# Designing a nanobody against a Streptomyces HTH deoR-type domain-containing protein

Target sequence: MTAVAALVARQRQQADRQAALLAAIQAGPHGRWKSGRAVRVLRDAGHHPVSPGTASRDLQALVVAGHLIRHGTPGCTWYEPKAVTQ

Starting nanobody, numbered sequentially along the chain: QVQLVESGGGLVQAGGSLRLSCAASESSSRLYIMGWFRQAPGPEREFVATINWETGTPYYRNSVKGRFTISRDNAKNTVYLQMNNMKPEDTAVYYCAAIERPPGSPPLLTTYWGQGTQVTVSS

Folding the sequences together gives this model.
């Protein structure tokens, strides 16, 4: 496997993981989403390995993409789906 | 707008098999991921299996690995879930899901859900 092919495969895995996380957030019961809950959901969905840091970055990426709203203060960060307004 | 048509649910004895199908009608070339979630009595739909539409890469809930197989037929816009060695804990309403990734920056993912099909595994 070439270095370019390996990079592309990692980027696909990241994209697939973030899409799976979003679907789970949209499908699950409401409530506060934090990195620990995201780790459990992603591991249960067959995404390995997933650390709390990876899950936190995935949640942040979903905020940047416009899917989630980030709340809280330092040490108490949580996320929820962005409401569809139109 | 994607419409999802699910089929293949029903009643099966423990140890038996069922095959679910889900066809995406009028889907664009933006189809990214398809698969299933399921909901037993309770508030949460749980992940079962998905497949990346372009690559065919499958992802499975740990409790179904080795028993369930997801596959796709890109020409028919259809995803299949072969469920073998079924157990009573597999009893649930199974919802087809499709995720589209339309063009744009950043691309805004849109998730569509089917109406669900009941799967019941008797002991």
């Amino acid at each position: 496997m070439t270095a370019v092919a390996a990079l592309v495969a990692r980027q696909r895995q990241q994209a697939d993981r973030q899409a799976a996380l979003l679907a789970a957030i949209q499908a699950g019961p409401h409530g506060r989403w934090k990195s620990g809950r995201a780790v459990r959901v992603l591991r249960d969905a067959g995404h390995h390995p997933v650390s709390p840091g990876t899950a936190s970055r995935d949640l942040q990426a979903l905020v940047v993409a416009g899917h989630l709203i980030r709340h809280g203060t330092p040490g108490c960060t949580w996320y929820e789906p962005k409401a569809v307004t139109q | 707008q994607v419409q999802l048509v699910e089929s293949g649910g029903g009643l099966v004895q423990a140890g038996g098999s069922l095959r679910l199908s889900c066809a995406a009608s009028e889907s664009s070339s933006r189809l990214y991921i398809m698969g299933w979630f399921r909901q037993a009595p309770g508030p949460e739909r749980e992940f079962v299996a998905t497949i990346n539409w372009e690559t065919g890469t499958p992802y499975y809930r740990n409790s179904v690995k080795g028993r369930f197989t997801i596959s796709r037929d890109n020409a028919k816009n259809t995803v299949y879930l072969q469920m073998n060695n079924m157990k009573p804990e597999d009893t649930a309403v199974y919802y087809c899901a499709a995720i589209e990734r339309p063009p744009g920056s950043p691309p805004l993912l849109t998730t569509y859900w089917g109406q669900g099909t009941q799967v019941t595994v008797s002991s």

All structures and changes in binding described here are computational predictions, not measurements.

## T111V

The substitution T111V, in the nanobody's CDR3, is predicted to boost binding. Thr111 forms a hydrogen bond with Gln26 on a target helix. Valine has nearly the same shape but carries a methyl group in place of the hydroxyl, so it gives up that bond and rests against the target's Leu22 and Gln26. Nonpolar contact appears to be worth more here than the hydrogen bond. This variant becomes the running best.

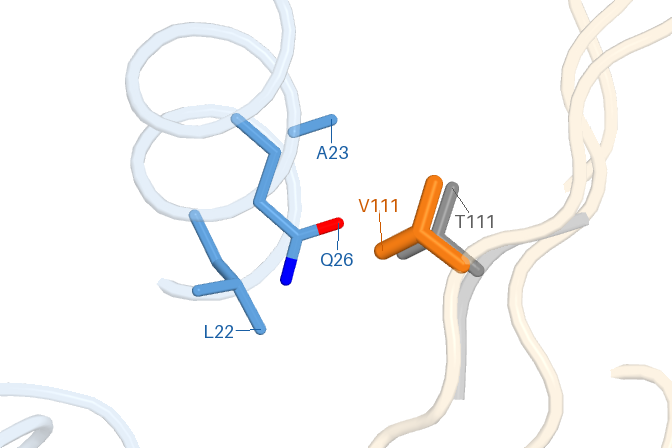
T111V beside target Leu22, Ala23 and Gln26, with the old side chain in gray, the new one in orange and target residues in blue. Dashes in these pictures mark polar contacts in a single prediction; the text follows the consensus of the predictions, so the two can differ.

## R101N

With R101N, also in CDR3, computed binding goes down. Arg101 only grazes the target's Ala15, and the shorter asparagine finds no lasting partner. Farther along the loop, Leu108 loses contact with target His67. So little direct contact hardly explains the decline, although arginine may help to position the loop. Arg101 stays.

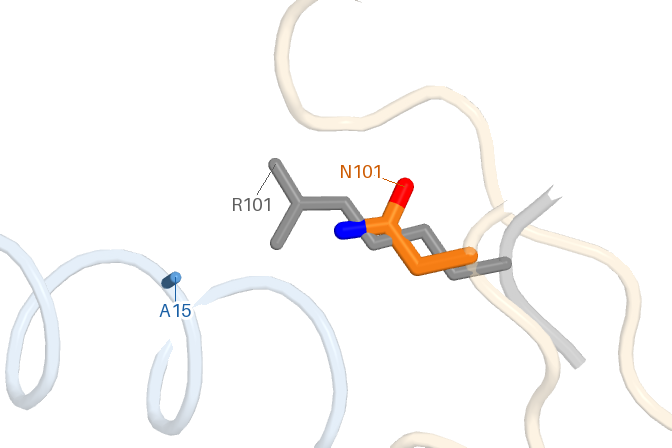
R101N near target Ala15.

## Y32L

The CDR1 variant Y32L is predicted to bind worse than the running best. Tyr32 lies against the target's Ala15 and Ala19, and it hydrogen-bonds to the Asp16 side chain and to the backbone of Ala15 and Asp16. Leucine is shorter, has no polar group on its side chain and keeps none of these interactions. The nanobody's Pro106 also parts from target Ala65. Hydrophobicity alone seems insufficient at position 32, and the tyrosine is retained.

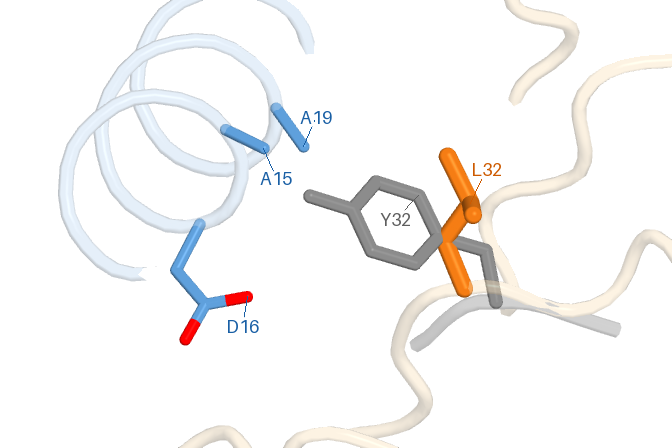
Y32L with target Ala15, Asp16 and Ala19.

## Y32M/Y59S

Combining Y32M in CDR1 with Y59S in CDR2 is predicted to diminish binding sharply. Both tyrosines hydrogen-bond to target Asp16, and Tyr59 also lies against that residue and target His47. Methionine has no hydroxyl, while serine holds its hydroxyl much closer to the backbone. The variant cannot be placed reliably on the target, so its contacts are unknown. Weakening Asp16 recognition from both sides is a plausible cause, and the pair is discarded.

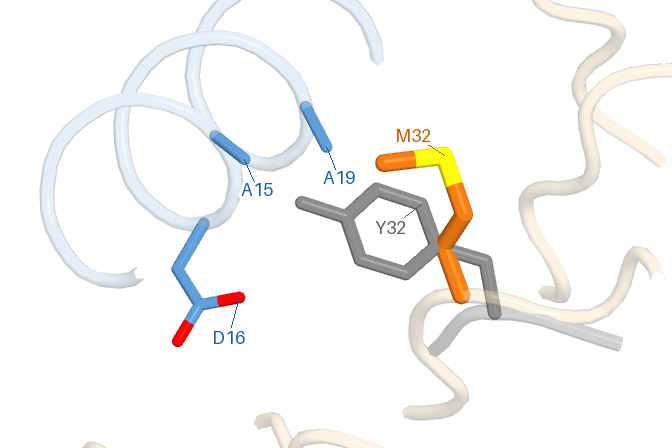
Y32M, from the Y32M/Y59S variant, with target Ala15, Asp16 and Ala19.

## N52R/Y59L

The CDR2 pair N52R/Y59L is predicted to be severely damaging. In the running best, Asn52 and Tyr59 both touch and hydrogen-bond to target Asp16. Arginine could in principle pair with that acid, but it is much longer than asparagine and could be repelled by the target's nearby Arg12. Leucine removes the tyrosine's ring and hydroxyl. With no dependable model of the complex, the blame cannot be divided, and neither substitution is kept.

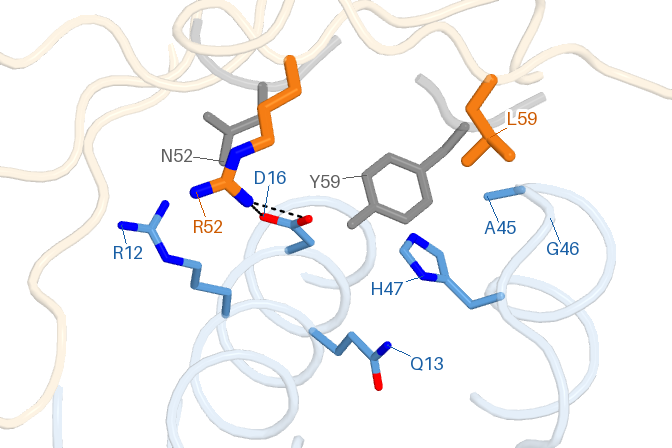
N52R/Y59L with target Arg12, Gln13, Asp16, Ala45, Gly46 and His47.

## Y59H/L109F

Y59H/L109F, spanning CDR2 and CDR3, leaves computed binding about the same. His59 remains against target His47 but no longer engages Asp16. Phe109 preserves leucine's contacts with target Ala19 and Leu22 and its backbone hydrogen bond to His67, while the larger ring extends to Ala15 and Gln18.

Elsewhere, the nanobody's Pro107 gains a backbone hydrogen bond to His67 and its Trp113 meets target Ala23. Against this, Tyr32 loses its bonds to the target backbone and Pro106 leaves Ala65. Gains and losses may cancel, though neither substitution is tested alone. The running best is unchanged.

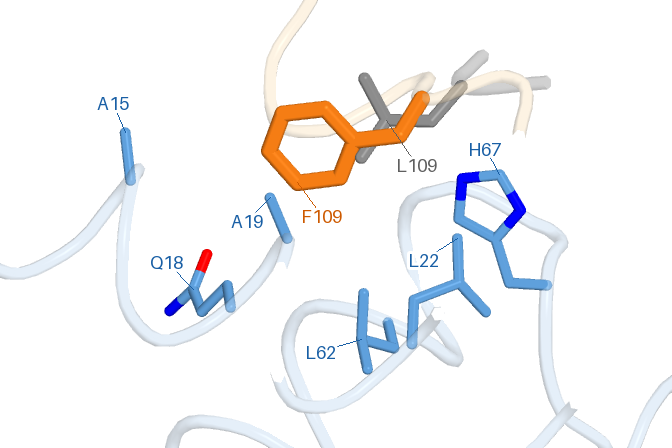
L109F, from the Y59H/L109F variant, with target Ala15, Gln18, Ala19, Leu22, Leu62 and His67.

## T55I

In CDR2, T55I is predicted to be tolerated, with essentially no change in binding. Thr55 makes only glancing contact with target Arg12, whereas isoleucine settles against it. The hydrocarbon portion of an arginine can support a nonpolar neighbor, but here the added contact brings no evident benefit. Threonine remains.

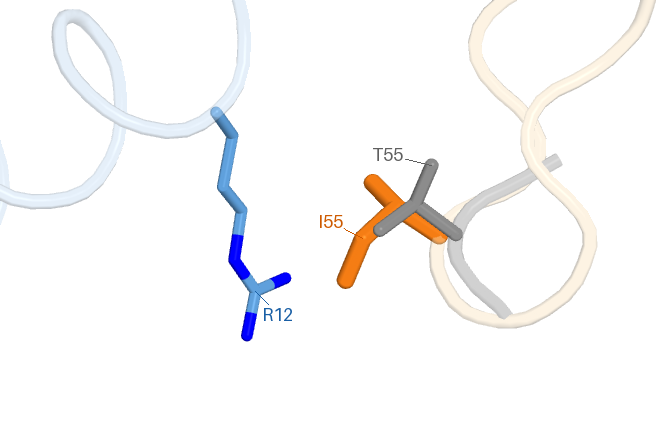
T55I beside target Arg12.

## Y32L/I99D

The modelled interface deteriorates greatly with Y32L/I99D, and no convincing bound arrangement emerges. Besides removing the Tyr32 hydrogen bonds, this variant puts a charge in CDR3 where Ile99 covers target Ala19. Y32L alone is less harmful on the same background, which suggests that Asp99 adds damage of its own. An alanine methyl group offers a carboxylate nothing in return for the water it would shed. Both substitutions are dropped.

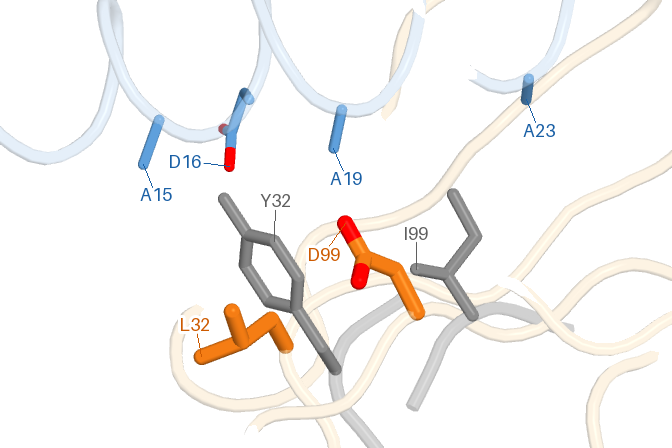
Y32L/I99D with target Ala15, Asp16, Ala19 and Ala23.

## I33S/P102R

Computed binding goes up with I33S in CDR1 and P102R in CDR3. Ile33 lightly brushes target Asp16 and Ala19, while serine has no persistent contact. Neither proline nor arginine at position 102 engages the target steadily.

Other nanobody residues shift: Tyr32 fits against Asp16, and framework Trp113 gains a hydrogen bond to target Gln26. Meanwhile, Tyr32 gives up its bond to the Ala15 backbone and Leu108 withdraws from His67. The benefit is probably indirect, perhaps through altered loop shape, and cannot be assigned to either substitution. Both join T111V in the new running best.

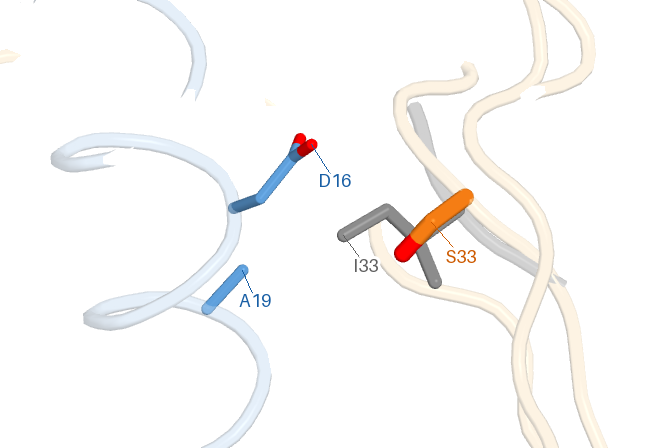
I33S, from the I33S/P102R variant, near target Asp16 and Ala19.

## I99A/V111P

The CDR3 variant I99A/V111P is predicted to bind far worse. Alanine loses the contact that Ile99 makes with target Ala19. Val111 by now touches target Leu22, Ala23 and Gln26, but proline, which also constrains the backbone, keeps only Gln26. The nanobody's Leu109 comes away from Leu22 too, while its Asn52 draws closer to Asp16. Together, the substitutions uncover a nonpolar stretch of the target helix, a likely reason for the loss. Neither is carried forward.

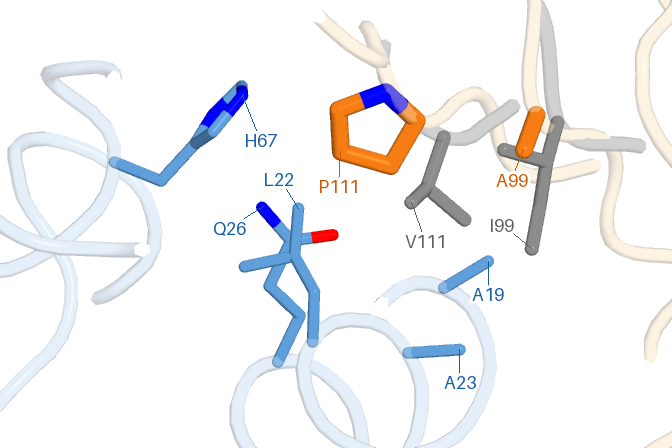
I99A/V111P with target Ala19, Leu22, Ala23, Gln26 and His67.

## N52D

N52D is predicted to diminish binding. Asn52 hydrogen-bonds to target Asp16, whereas the similarly sized aspartate presses a negative charge close to that acid. Asp52 does form a salt bridge with target Arg12, and Tyr32 picks up contact and hydrogen bonds with the same arginine. The lost bond and the repulsion apparently outweigh these gains, showing why a new charge must be judged against all its neighbors. Asn52 is retained.

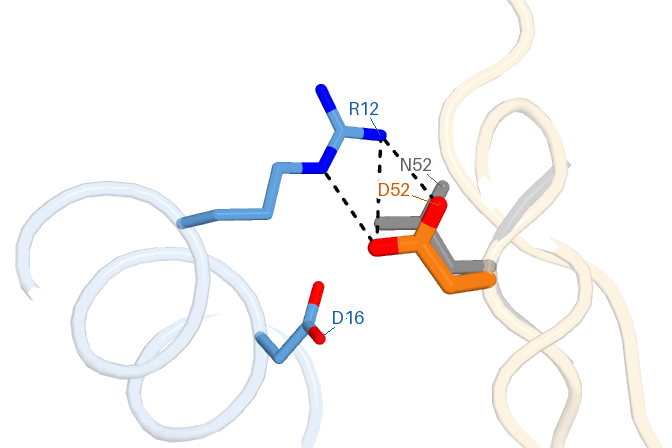
N52D with target Arg12 and Asp16.

## Y32N/L108Y

Taken together, Y32N and L108Y are predicted to be tolerated, with binding roughly level. Asn32 keeps a hydrogen bond to target Asp16 but loses the ring's contacts and the bond to the target backbone. In CDR3, Tyr108 lies against target Ala65 and His67, which leucine only skims.

The nanobody's Glu54 also forms a salt bridge with Arg12, Asn52 nestles against Asp16, and Arg101 meets Ala15. Asparagine may preserve an important part of tyrosine's role, or the other gains may mask a loss. The running best stands.

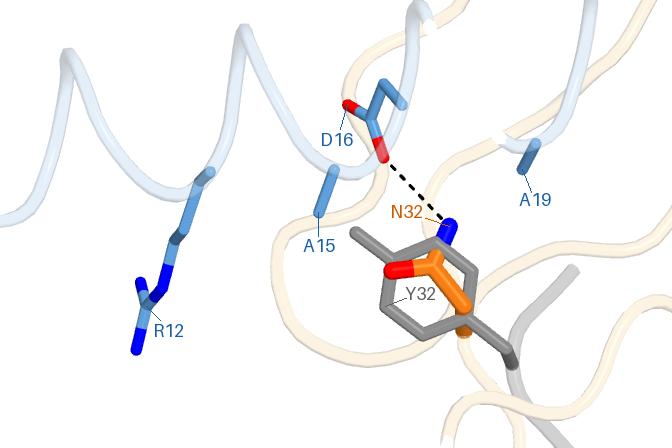
Y32N, from the Y32N/L108Y variant, with target Arg12, Ala15, Asp16 and Ala19.

## V111F

Computed binding falls steeply with V111F. Phenylalanine still touches target Ala23 and Gln26 but loses valine's contact with Leu22. The disturbance spreads: the nanobody's Phe37 leaves target Ala24, Leu109 loses its backbone hydrogen bond to His67, and Trp113 loses its bond to Gln26. The ring is probably too bulky for the site and displaces its surroundings. Valine stays.

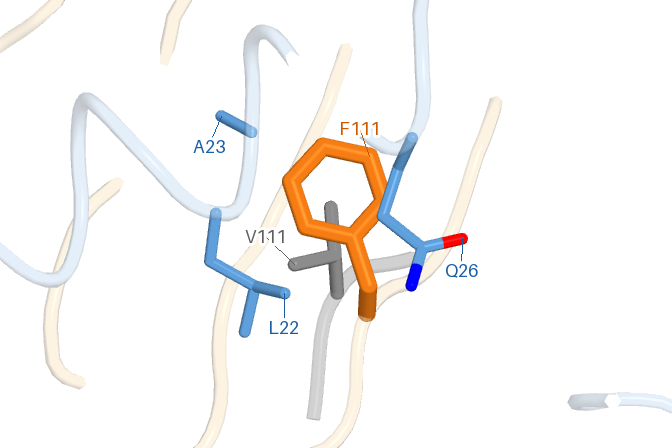
V111F against target Leu22, Ala23 and Gln26.

## Y32K

Y32K is predicted to be highly damaging. Lysine might look like a natural partner for target Asp16, yet no salt bridge forms in the model. It lies along Ala15 and Ala19 and loses all of tyrosine's interactions with Asp16. Added contacts from the nanobody's Asn52 to Asp16 and from Leu109 to His67 do not compensate. The likely cost is the missing hydrogen bonding, perhaps compounded by an unpaired charge, so Tyr32 is kept.

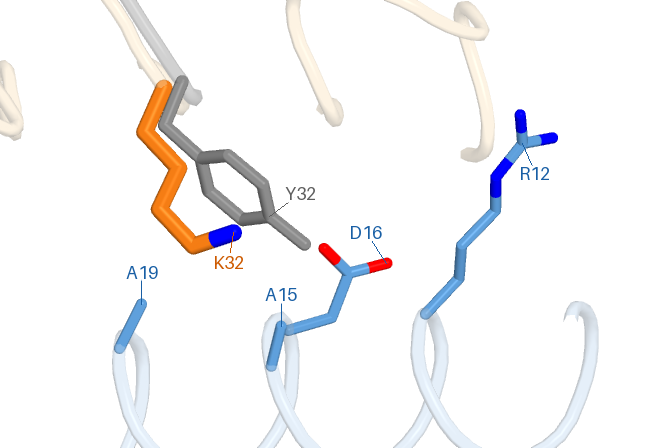
Y32K with target Arg12, Ala15, Asp16 and Ala19.

## Y32V/T55A

With Y32V/T55A, the modelled interface deteriorates substantially. Valine scarcely reaches target Asp16 and Ala19, and its side chain cannot hydrogen-bond. Ala55 maintains threonine's contact with target Arg12, and Asn52 moves against Asp16. The lost contacts point toward position 32, in line with Y32L and Y32K, although T55A may contribute. The variant is set aside.

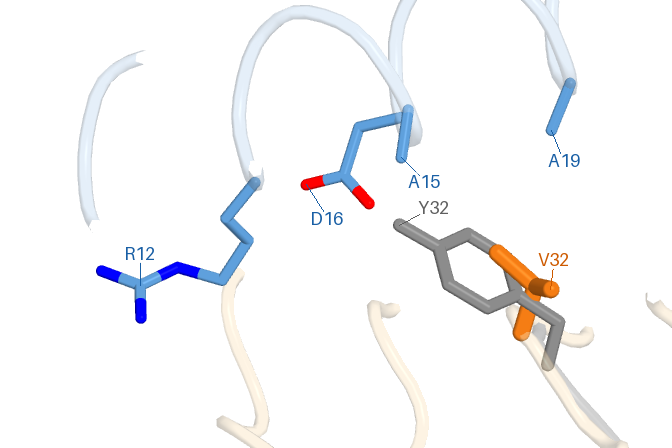
Y32V, from the Y32V/T55A variant, with target Arg12, Ala15, Asp16 and Ala19.

## P106G

P106G, in CDR3, is predicted to be advantageous. Pro106 touches target Val64 and Ala65, and glycine gives up both contacts. The neighboring Pro107, however, now settles against target Gln18, Ala61 and Leu62. Glycine permits backbone angles that proline forbids, which may let the loop seat Pro107 more snugly. This variant becomes the running best.

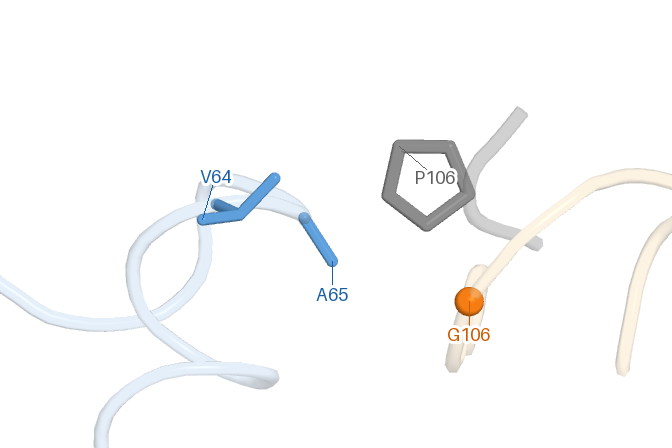
P106G near target Val64 and Ala65.

## Y59F/I99K

Y59F/I99K is predicted to bind much worse, and its position on the target is uncertain. Phenylalanine retains the ring of Tyr59 but lacks the hydroxyl that bonds to target Asp16. Lysine introduces a charge where Ile99 meets target Ala19. Since Y59H/L109F loses the same bond without a predicted penalty, Lys99 is a reasonable suspect, but the substitutions are not separated. Neither is adopted.

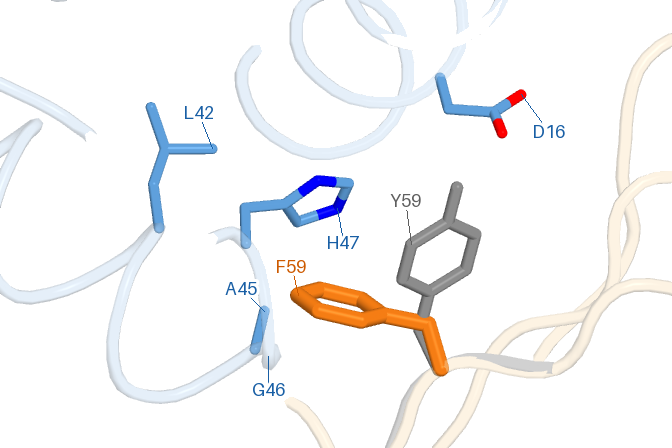
Y59F, with the variant laid onto the earlier design's pose, near target Asp16, Leu42, Ala45, Gly46 and His47.

## The final design: I33S/P102R/P106G/T111V

The best design overall is predicted to bind far better than the starting nanobody, and its interface is modelled with confidence.

Final sequence: QVQLVESGGGLVQAGGSLRLSCAASESSSRLYSMGWFRQAPGPEREFVATINWETGTPYYRNSVKGRFTISRDNAKNTVYLQMNNMKPEDTAVYYCAAIERRPGSGPLLTVYWGQGTQVTVSS

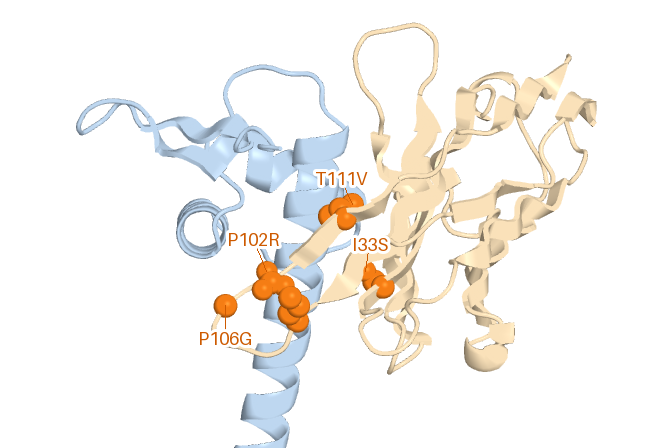
The final complex, with the target in pale blue, the nanobody in pale orange and side chains that differ from the start as orange spheres.

## What the target wants from a binder

The predictions favor neutral hydrogen-bond donors around target Asp16, supplied by the nanobody's Tyr32, Asn52 and Tyr59. Tyr32 also covers Ala15 and Ala19, and every variant that loses its bond to Asp16 fares worse in the model. Asparagine at 32 and histidine at 59 are tolerated in the pairs tested. The nanobody's Glu54 pairs with target Arg12, but an acid at 52, close to Asp16, is disfavored.

Along target Ala19, Leu22 and Ala23, the predictions favor well-fitted nonpolar side chains: Ile99, Leu109 and the compact Val111. Framework Phe37 and Trp113 extend this cover to Ala27, with Trp113 also bonding to Gln26. Framework Glu44, Arg45 and Phe47 touch target Pro29, Ala27 and Ala45, respectively, though no framework position is varied.

In CDR3, the predictions favor glycine at 106, with Pro107 seated against target Gln18, Ala61, Leu62 and Ala65, and the backbones of Pro107 and Leu109 bonded to His67. They also favor keeping Arg101 and the Ser33/Arg102 pair, despite little direct contact. They argue against aliphatic residues or lysine at 32, an aromatic ring at 111 and, on the evidence of paired substitutions, a charged or very small side chain at 99.